Tuning a nanobody against Gar1

The starting design is a 125-residue nanobody that sits against the N-terminal stretch and a neighbouring patch of Gar1, an H/ACA RNA-protein complex protein from Nitrososphaerota.

Target sequence: MSKLKRGPVFLGILLHNVGNEAVLKGKAVPRLGVKAYDEELNDVGYVTNIFGPVNSHFVAIKLTTDKKYPQGSKFYIME

Starting design: DVQLVESGGGLVQPGGSLRLSCAASGRTSDVGSMGWFRQAPGKEREFVVAISRSGRTKDAVSLEGRFTISRDNAKNTVYLQINSLRPEDTAVYYCASTDWDSDVIPKKAEFFDYWGQGTLVTVSS

This is the structural model for those sequences.
């Protein structure tokens, strides 16, 4: 079995914020608590929730950074 | 284990060009994105350019496209073409590799797991 990792995996795109949490339209289904990264691979926080319909889920990230992200920003997790 | 070996460093005149090579050996199936960092005397190591397994590239914007990377996956080798050399390009150039297949290319050294010993490029003043 190869030891090559998947690396950064596209998590979803920013729809809007609710308080200090970013709500994404999800692509990947992460484990709760995993670190989230922006497109430059800066640590921006961690996954707190996955919700919505089975085939159209949303992901919440608690932001631990002061950087502001426009709607449509891409976020990643490391695998 | 993965080993990265740089070659091609040397003394060049301002305005000149130089081509560096980095060959990966050992467990090359574990080699992800490959790229180059450099460290000038008294400065921190900085990102120069990298290329993913699929051939996507990312470069440092401040280098104004003077640094071009290419990759030969069959030879597990990357090449760095440096054009229009300036005295401030004097540095030790390090080859580095991630251990991942993703086309996302990091600029931060902490994401590169394999490192070469470096090759010195000196641009005369």
């Amino acid at each position: 079995m190869s030891k090559l990792k998947r690396g950064p995996v596209f998590l979803g795109i920013l729809l809007h914020n609710v308080g200090n949490e970013a709500v994404l339209k999800g692509k990947a289904v992460p484990r709760l608590g995993v670190k989230a990264y922006d497109e430059e691979l800066n640590d921006v926080g961690y996954v707190t929730n996955i919700f919505g319909p089975v085939n159209s889920h949303f992901v919440a990230i608690k932001l631990t950074t002061d950087k502001k992200y426009p709607q449509g920003s891409k976020f990643y997790i490391m695998e | 284990d993965v080993q990265l070996v740089e070659s091609g460093g040397g003394l060049v005149q301002p305005g000149g060009s130089l081509r560096l090579s980095c060959a990966a050996s050992g467990r090359t199936s574990d080699v992800g994105s490959m790229g180059w960092f450099r460290q000038a005397p008294g400065k921190e190591r900085e990102f120069v350019v990298a290329i993913s397994r699929s051939g996507r590239t990312k470069d440092a914007v401040s280098l104004e496209g003077r640094f071009t990377i290419s990759r030969d996956n069959a030879k597990n080798t990357v090449y760095l073409q440096i054009n229009s050399l300036r005295p401030e390009d004097t540095a030790v150039y390090y080859c580095a590799s991630t251990d991942w297949d993703s086309d996302v290319i990091p600029k931060k050294a902490e994401f590169f797991d394999y490192w070469g010993q470096g090759t010195l490029v000196t641009v005369s003043s």

With each chain numbered sequentially, binder residues 99 to 102 in CDR3 run alongside target residues 4 to 8, joined by backbone hydrogen bonds. Later CDR3 residues lie around target L41, while CDR1 and CDR2 reach target K3 and L4. All structures and outcomes here are computed predictions, not measurements. Each candidate is made from the best design so far, called the reference, and compared with it.

1. Q: Binder S29 grazes target S2 and L4, while binder S102 rests on target G7 and P8 and hydrogen-bonds to the backbone at R6 and P8. What do S29N and S102N do? A: The candidate is predicted to bind far worse, with no reliable placement on the target. Asparagine may be too large for the serine's spot against the backbone, though the changes are not tested separately.

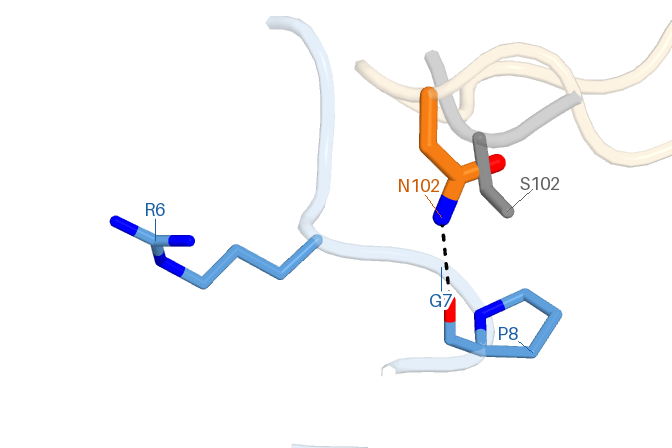
S102N beside target R6, G7 and P8, with the old side chain gray, the new one orange and target residues blue. Throughout, dashed lines are the polar contacts of just the one model drawn; only those that persist from model to model count as bonds in the text.

2. Q: Binder K107 brushes target E40, and binder F111 lies against target L41 and M78. How do K107P and F111Y fare? A: Predicted binding is about the same, so the reference stays. P107 meets target E40, and Y111 hydrogen-bonds to the target L41 backbone but leaves M78. Binder P106 gains contact with target L41 as binder S102 loses target G7, so gains and losses may cancel.

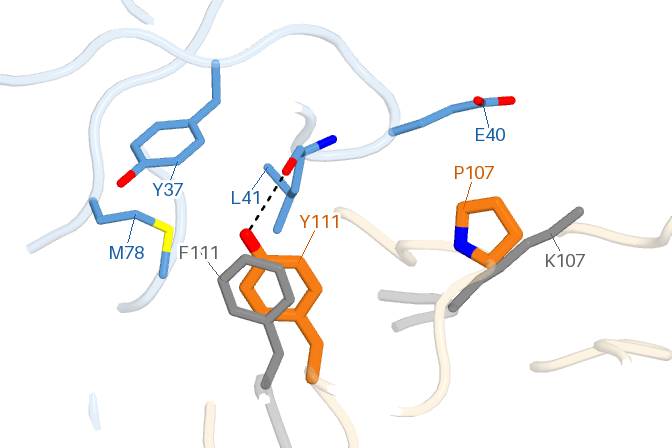
F111Y and K107P with target Y37, E40, L41 and M78.

3. Q: In CDR1, D30 leans on target K3 and hydrogen-bonds to its backbone, and G32 skims target L4. What follows from D30H and G32Y? A: This pair is predicted to bind worse, and its pose is uncertain. Removing an acid beside a lysine-rich stretch could be responsible, as could putting a ring where glycine had no side chain.

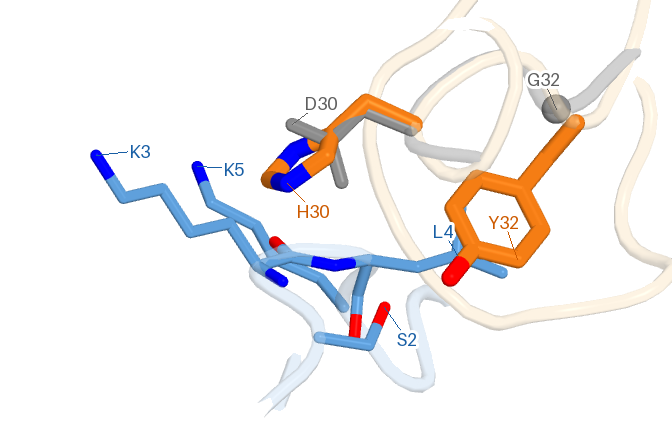
D30H and G32Y laid onto the earlier design's pose, near target S2, K3, L4 and K5.

4. Q: Binder P106 and K107 make only glancing contact with target L41 and E40, respectively. What about P106A with K107R? A: The candidate is predicted to bind better and becomes the reference. A106 still hardly reaches target L41, but R107 forms a salt bridge with target E40. Arginine's broad charged tip probably meets the acid more easily, although removing proline may also help the loop adjust.

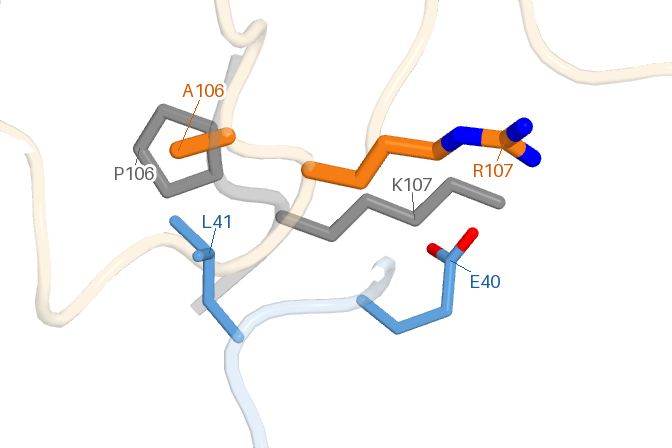
K107R and P106A beside target E40 and L41.

5. Q: Binder D99 holds target K5 through a salt bridge and a backbone hydrogen bond, and binder S102 follows target R6 to P8. What happens with D99N and S102P? A: Binding is predicted to be far worse, and no dependable pose emerges. Asparagine lacks the charge, while proline lacks both serine's hydroxyl and its backbone NH, so either could undo the pairing of the chains.

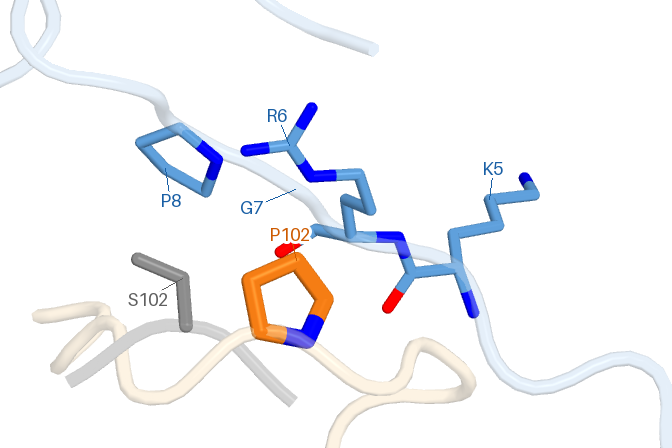
S102P laid onto the earlier design's pose, with target K5, R6, G7 and P8.

6. Q: Binder R27 hydrogen-bonds to the backbone of target M1, and binder S102 to that of target R6 and P8. How do R27Y and S102W compare? A: They give a design predicted to bind far worse, whose position is unresolved. Tryptophan plausibly crowds the target backbone, and tyrosine may not replace arginine's bond.

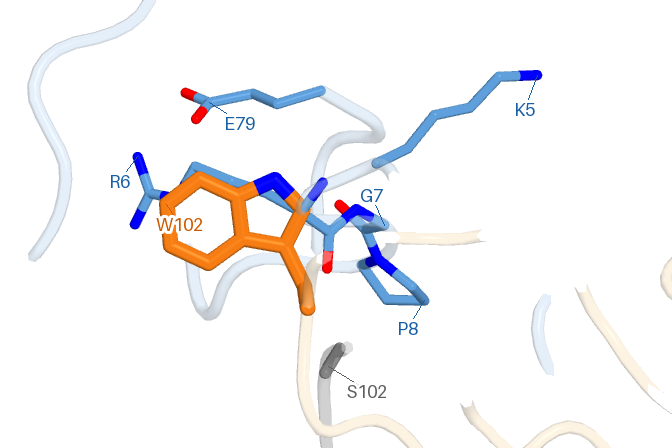
S102W laid onto the earlier design's pose, near target K5 to P8 and E79.

7. Q: Binder D99 pairs with the charge of target K5, and binder V104 nestles among target P8, L41 and Y76. What comes of D99G and V104R? A: The result is predicted to bind far worse. R104 bonds with target E39 and Y76, and binder D113 takes over the salt bridge to target K5, with which G99 keeps only its backbone bond. However, binder W100 loses target L41, and binder D101 loses target L4 and K5. The new polar contacts apparently cannot repay a disturbed CDR3.

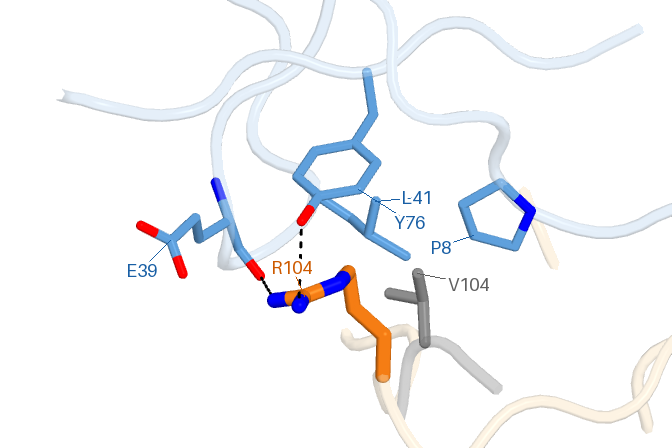
V104R among target P8, E39, L41 and Y76.

8. Q: Binder R53, in CDR2, rests on target L4, while binder W100 spans target K5, G7, P8, L41 and M78. What do R53M and W100K bring? A: With them, the nanobody is predicted to bind far worse and cannot be placed reliably. A flexible, charged lysine is probably a poor substitute for a broad ring on this largely nonpolar surface, though R53M may contribute.

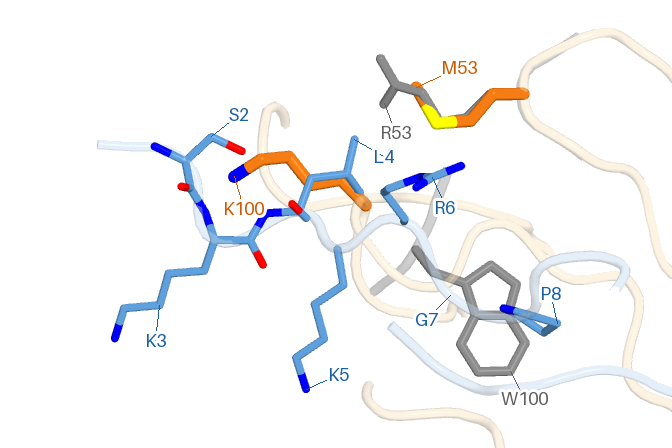
W100K and R53M laid onto the earlier design's pose, along target S2 to P8.

9. Q: Binder S29 lightly touches target S2 and L4, and binder F111 now sits on target L41. What is the effect of S29Q with F111Y? A: This candidate is predicted to bind better, and both changes carry forward. Q29 lies against target S2 and hydrogen-bonds to it through its own backbone. Y111 contacts target L41 and M78 and bonds to the L41 backbone. Since F111Y brings no net gain in candidate 2, the benefit may come from Q29 or depend on neighbouring residues.

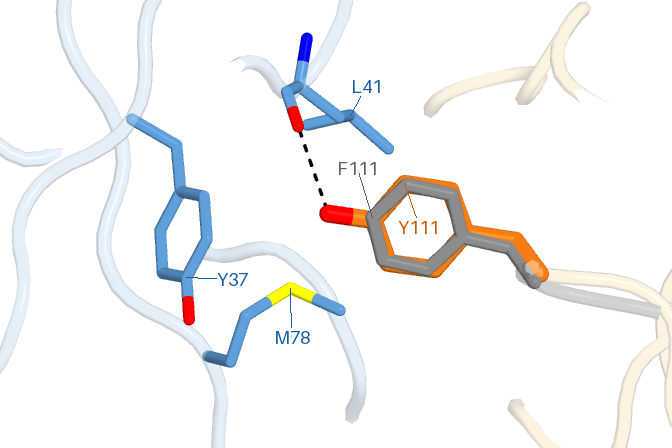
F111Y beside target Y37, L41 and M78.

10. Q: Binder R27 bonds to the target M1 backbone, and binder V104 touches target P8, L41 and Y76. Where do R27Y and V104I lead? A: To a design predicted to bind far worse. Y27 makes no lasting contact, and I104 loses target L41. Binder Q29 and R53 also release target S2 and L4, although binder D30 picks up S2. A looser hold on the target's N-terminus may explain part of the drop.

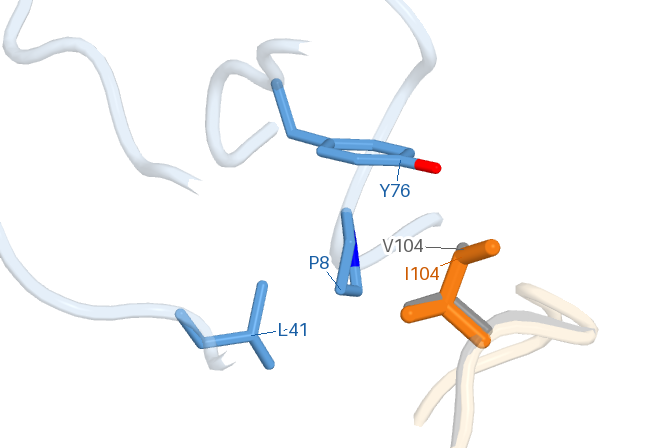
V104I with target P8, L41 and Y76.

11. Q: Binder W100 reaches from target K5, G7 and P8 to L41 and M78, and binder R107 pairs with target E40. How do W100F and R107V turn out? A: The candidate is predicted to bind far worse, without a trustworthy pose. Phenylalanine covers less surface and valine cannot form a salt bridge, so both changes may cost something.

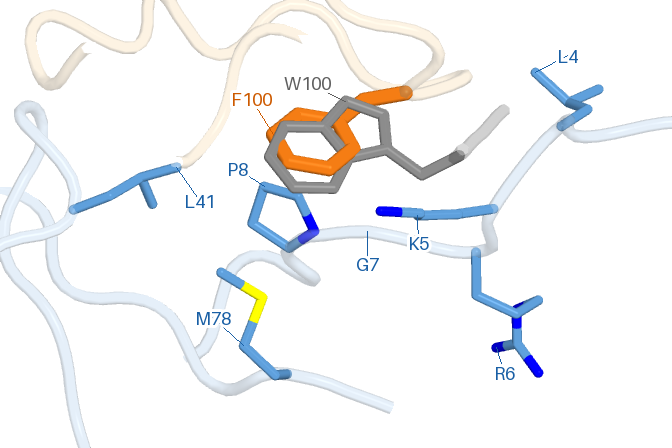
W100F among target L4 to P8, L41 and M78.

12. Q: Binder D30 hydrogen-bonds to target S2 and the K3 backbone, and binder R53 lies on target L4. What if the changes are D30E and R53F? A: Predicted binding is far worse, and the arrangement of the complex is unclear. Glutamate keeps the charge but may overshoot aspartate's bonds, while a rigid ring may not fit where arginine did.

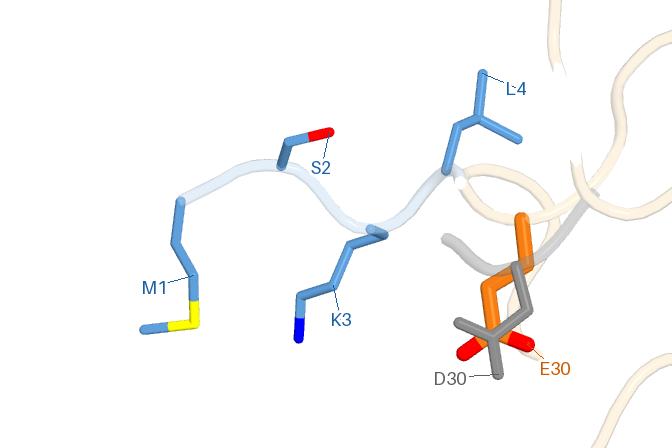
D30E beside target M1, S2, K3 and L4.

13. Q: Binder Q29 engages target S2, while binder D101 touches target L4 and shares a backbone bond with K5. What do Q29Y and D101M yield? A: A candidate that is predicted to bind far worse. M101 keeps those contacts and adds packing against target K5, but Y29 only grazes target M1 and L4, and binder R53 slips off L4. The losses suggest that position 29 is the likelier cause.

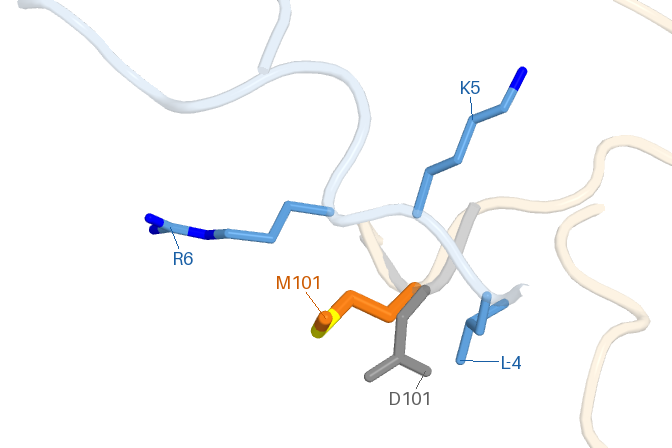
D101M with target L4, K5 and R6.

14. Q: Binder D101 again starts beside target L4 and K5, and binder F112 has no consistent target contact. What about D101Y and F112Y? A: The pair is predicted to bind better and joins the reference. Y101 keeps the backbone bond and lies along target L4, K5 and R6, although binder W100 gives up target M78. The ring probably suits the long carbon stems of those side chains. Y112 stays off the target, but an indirect contribution is possible.

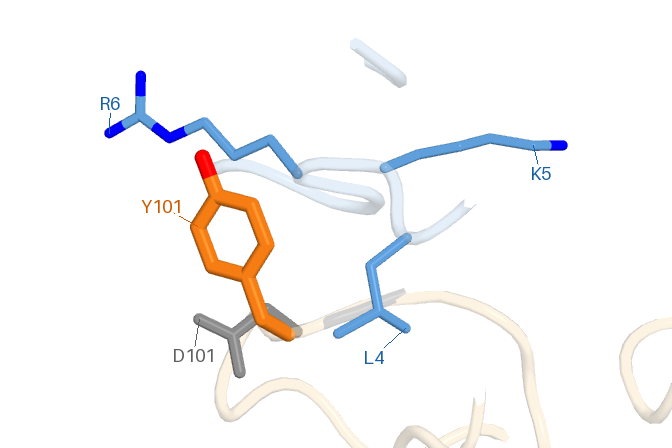
D101Y with target L4, K5 and R6.

15. Q: Binder V31 just reaches target L4, and binder K58, in CDR2, now forms a salt bridge with target E40. How do V31L and K58Y fare? A: Binding is predicted to become far worse. L31 gains nothing, Y58 leaves the target, binder Q29 loses its bond to target S2, and binder R53 loses target L4. The missing charge pair is a likely cost, and leucine may also displace CDR1.

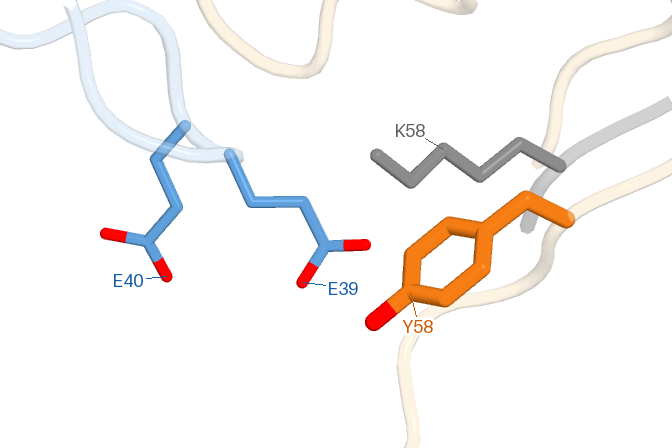
K58Y near target E39 and E40.

16. Q: Binder S102 hugs target R6 to P8, and binder Y111 touches target L41 and M78 while bonding to the L41 backbone. What results from S102W and Y111N? A: The design is predicted to bind far worse and finds no convincing pose. Crowding at position 102 is again plausible, here alongside the loss of a ring over nonpolar surface.

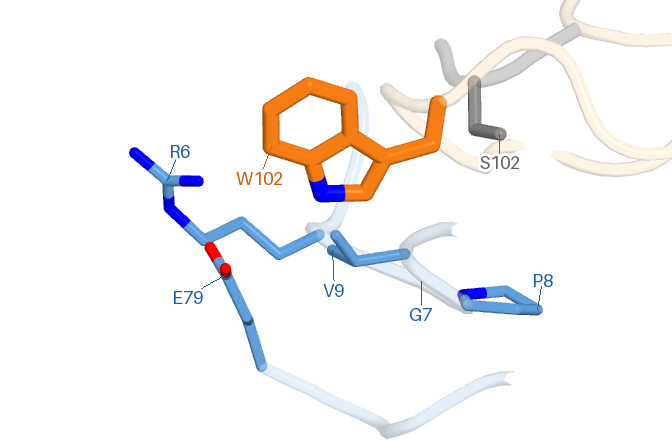
S102W beside target R6, G7, P8, V9 and E79.

17. Q: Binder V104 now contacts target P8 and Y76, and binder Y111 covers target L41 and M78. What happens with V104I and Y111L? A: This candidate is predicted to bind worse. I104 keeps valine's partners, but L111 loses target M78 and the bond to the L41 backbone, which binder K108 now reaches. Binder K58 and S102 lose target E40 and G7, respectively. Leucine seems an incomplete replacement for tyrosine, though isoleucine's bulk may matter too.

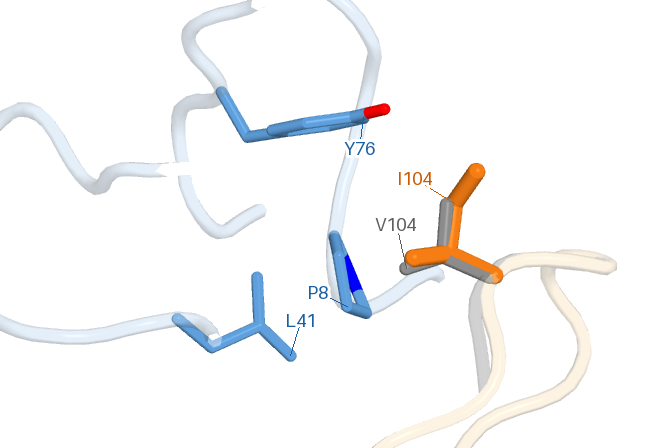
V104I among target P8, L41 and Y76.

18. Q: Binder Y101 lines target L4 to R6, and binder S102 continues along R6 to P8. What do Y101F and S102L do? A: They leave the nanobody predicted to bind far worse, with its placement in doubt. Each removes a hydroxyl, but serine's is the one bonded to the target, which makes the bulkier leucine the stronger suspect.

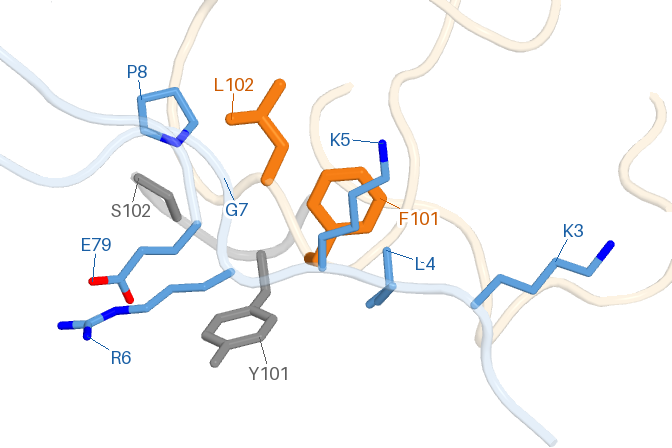
S102L and Y101F laid onto the earlier design's pose, near target K3 to P8 and E79.

19. Q: Binder W100 rests on target G7, P8 and L41, and binder Y111 on target L41 and M78. How do W100Y and Y111R compare? A: The candidate is predicted to bind far worse. Y100 trades target L41 for K5, R111 keeps the L41 backbone bond but loses target M78, and binder K58 parts from target E40. Thinner coverage of the nonpolar patch is a reasonable explanation.

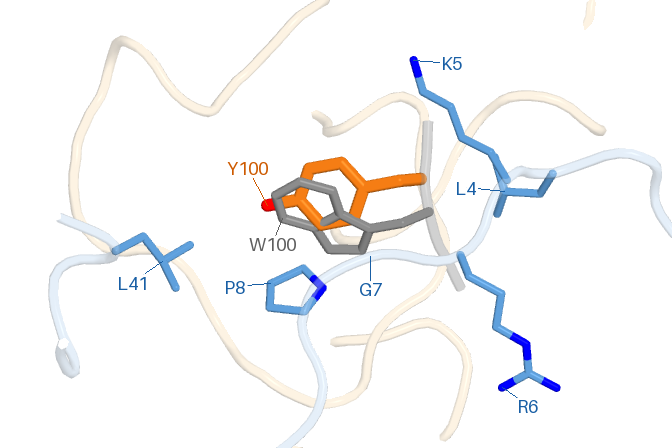
W100Y with target L4 to P8 and L41.

The best design overall is candidate 14, which carries S29Q, D101Y, P106A, K107R, F111Y and F112Y. It is predicted to bind far better than the start, and its interface is modelled with confidence.

Final design: DVQLVESGGGLVQPGGSLRLSCAASGRTQDVGSMGWFRQAPGKEREFVVAISRSGRTKDAVSLEGRFTISRDNAKNTVYLQINSLRPEDTAVYYCASTDWYSDVIARKAEYYDYWGQGTLVTVSS

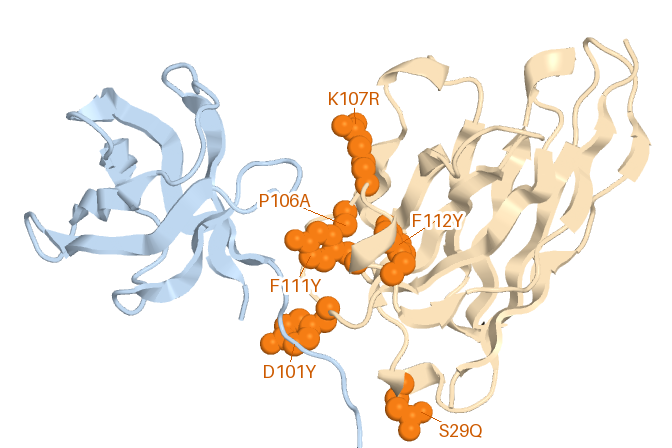
The final complex, with the target pale blue, the binder pale orange and side chains that differ from the start as orange spheres.

What does this target want from a binder? Because the changes come in pairs, preferences at single positions are inferences. The predictions favor a CDR3 that pairs with the backbone of target K5 and R6. Along it, they favor aspartate at 99 for the charge of target K5, tryptophan at 100 to span target P8 and L41, tyrosine at 101 along target L4 to R6, and a small, hydrogen-bonding serine at 102.

Around that core, they favor a compact valine at binder position 104, tyrosine at 111 over target L41 and M78, and positive charges at 58 and 107 facing target E40. Binder R27, Q29, D30 and R53 hold the target's first residues through hydrogen bonds and packing.

The predictions argue against larger residues or proline at binder position 102, smaller side chains at 100, extra bulk at 104, and removing the charges that face target K5 and E40. They also disfavor gaining a new contact at the expense of those already holding the target's N-terminal stretch.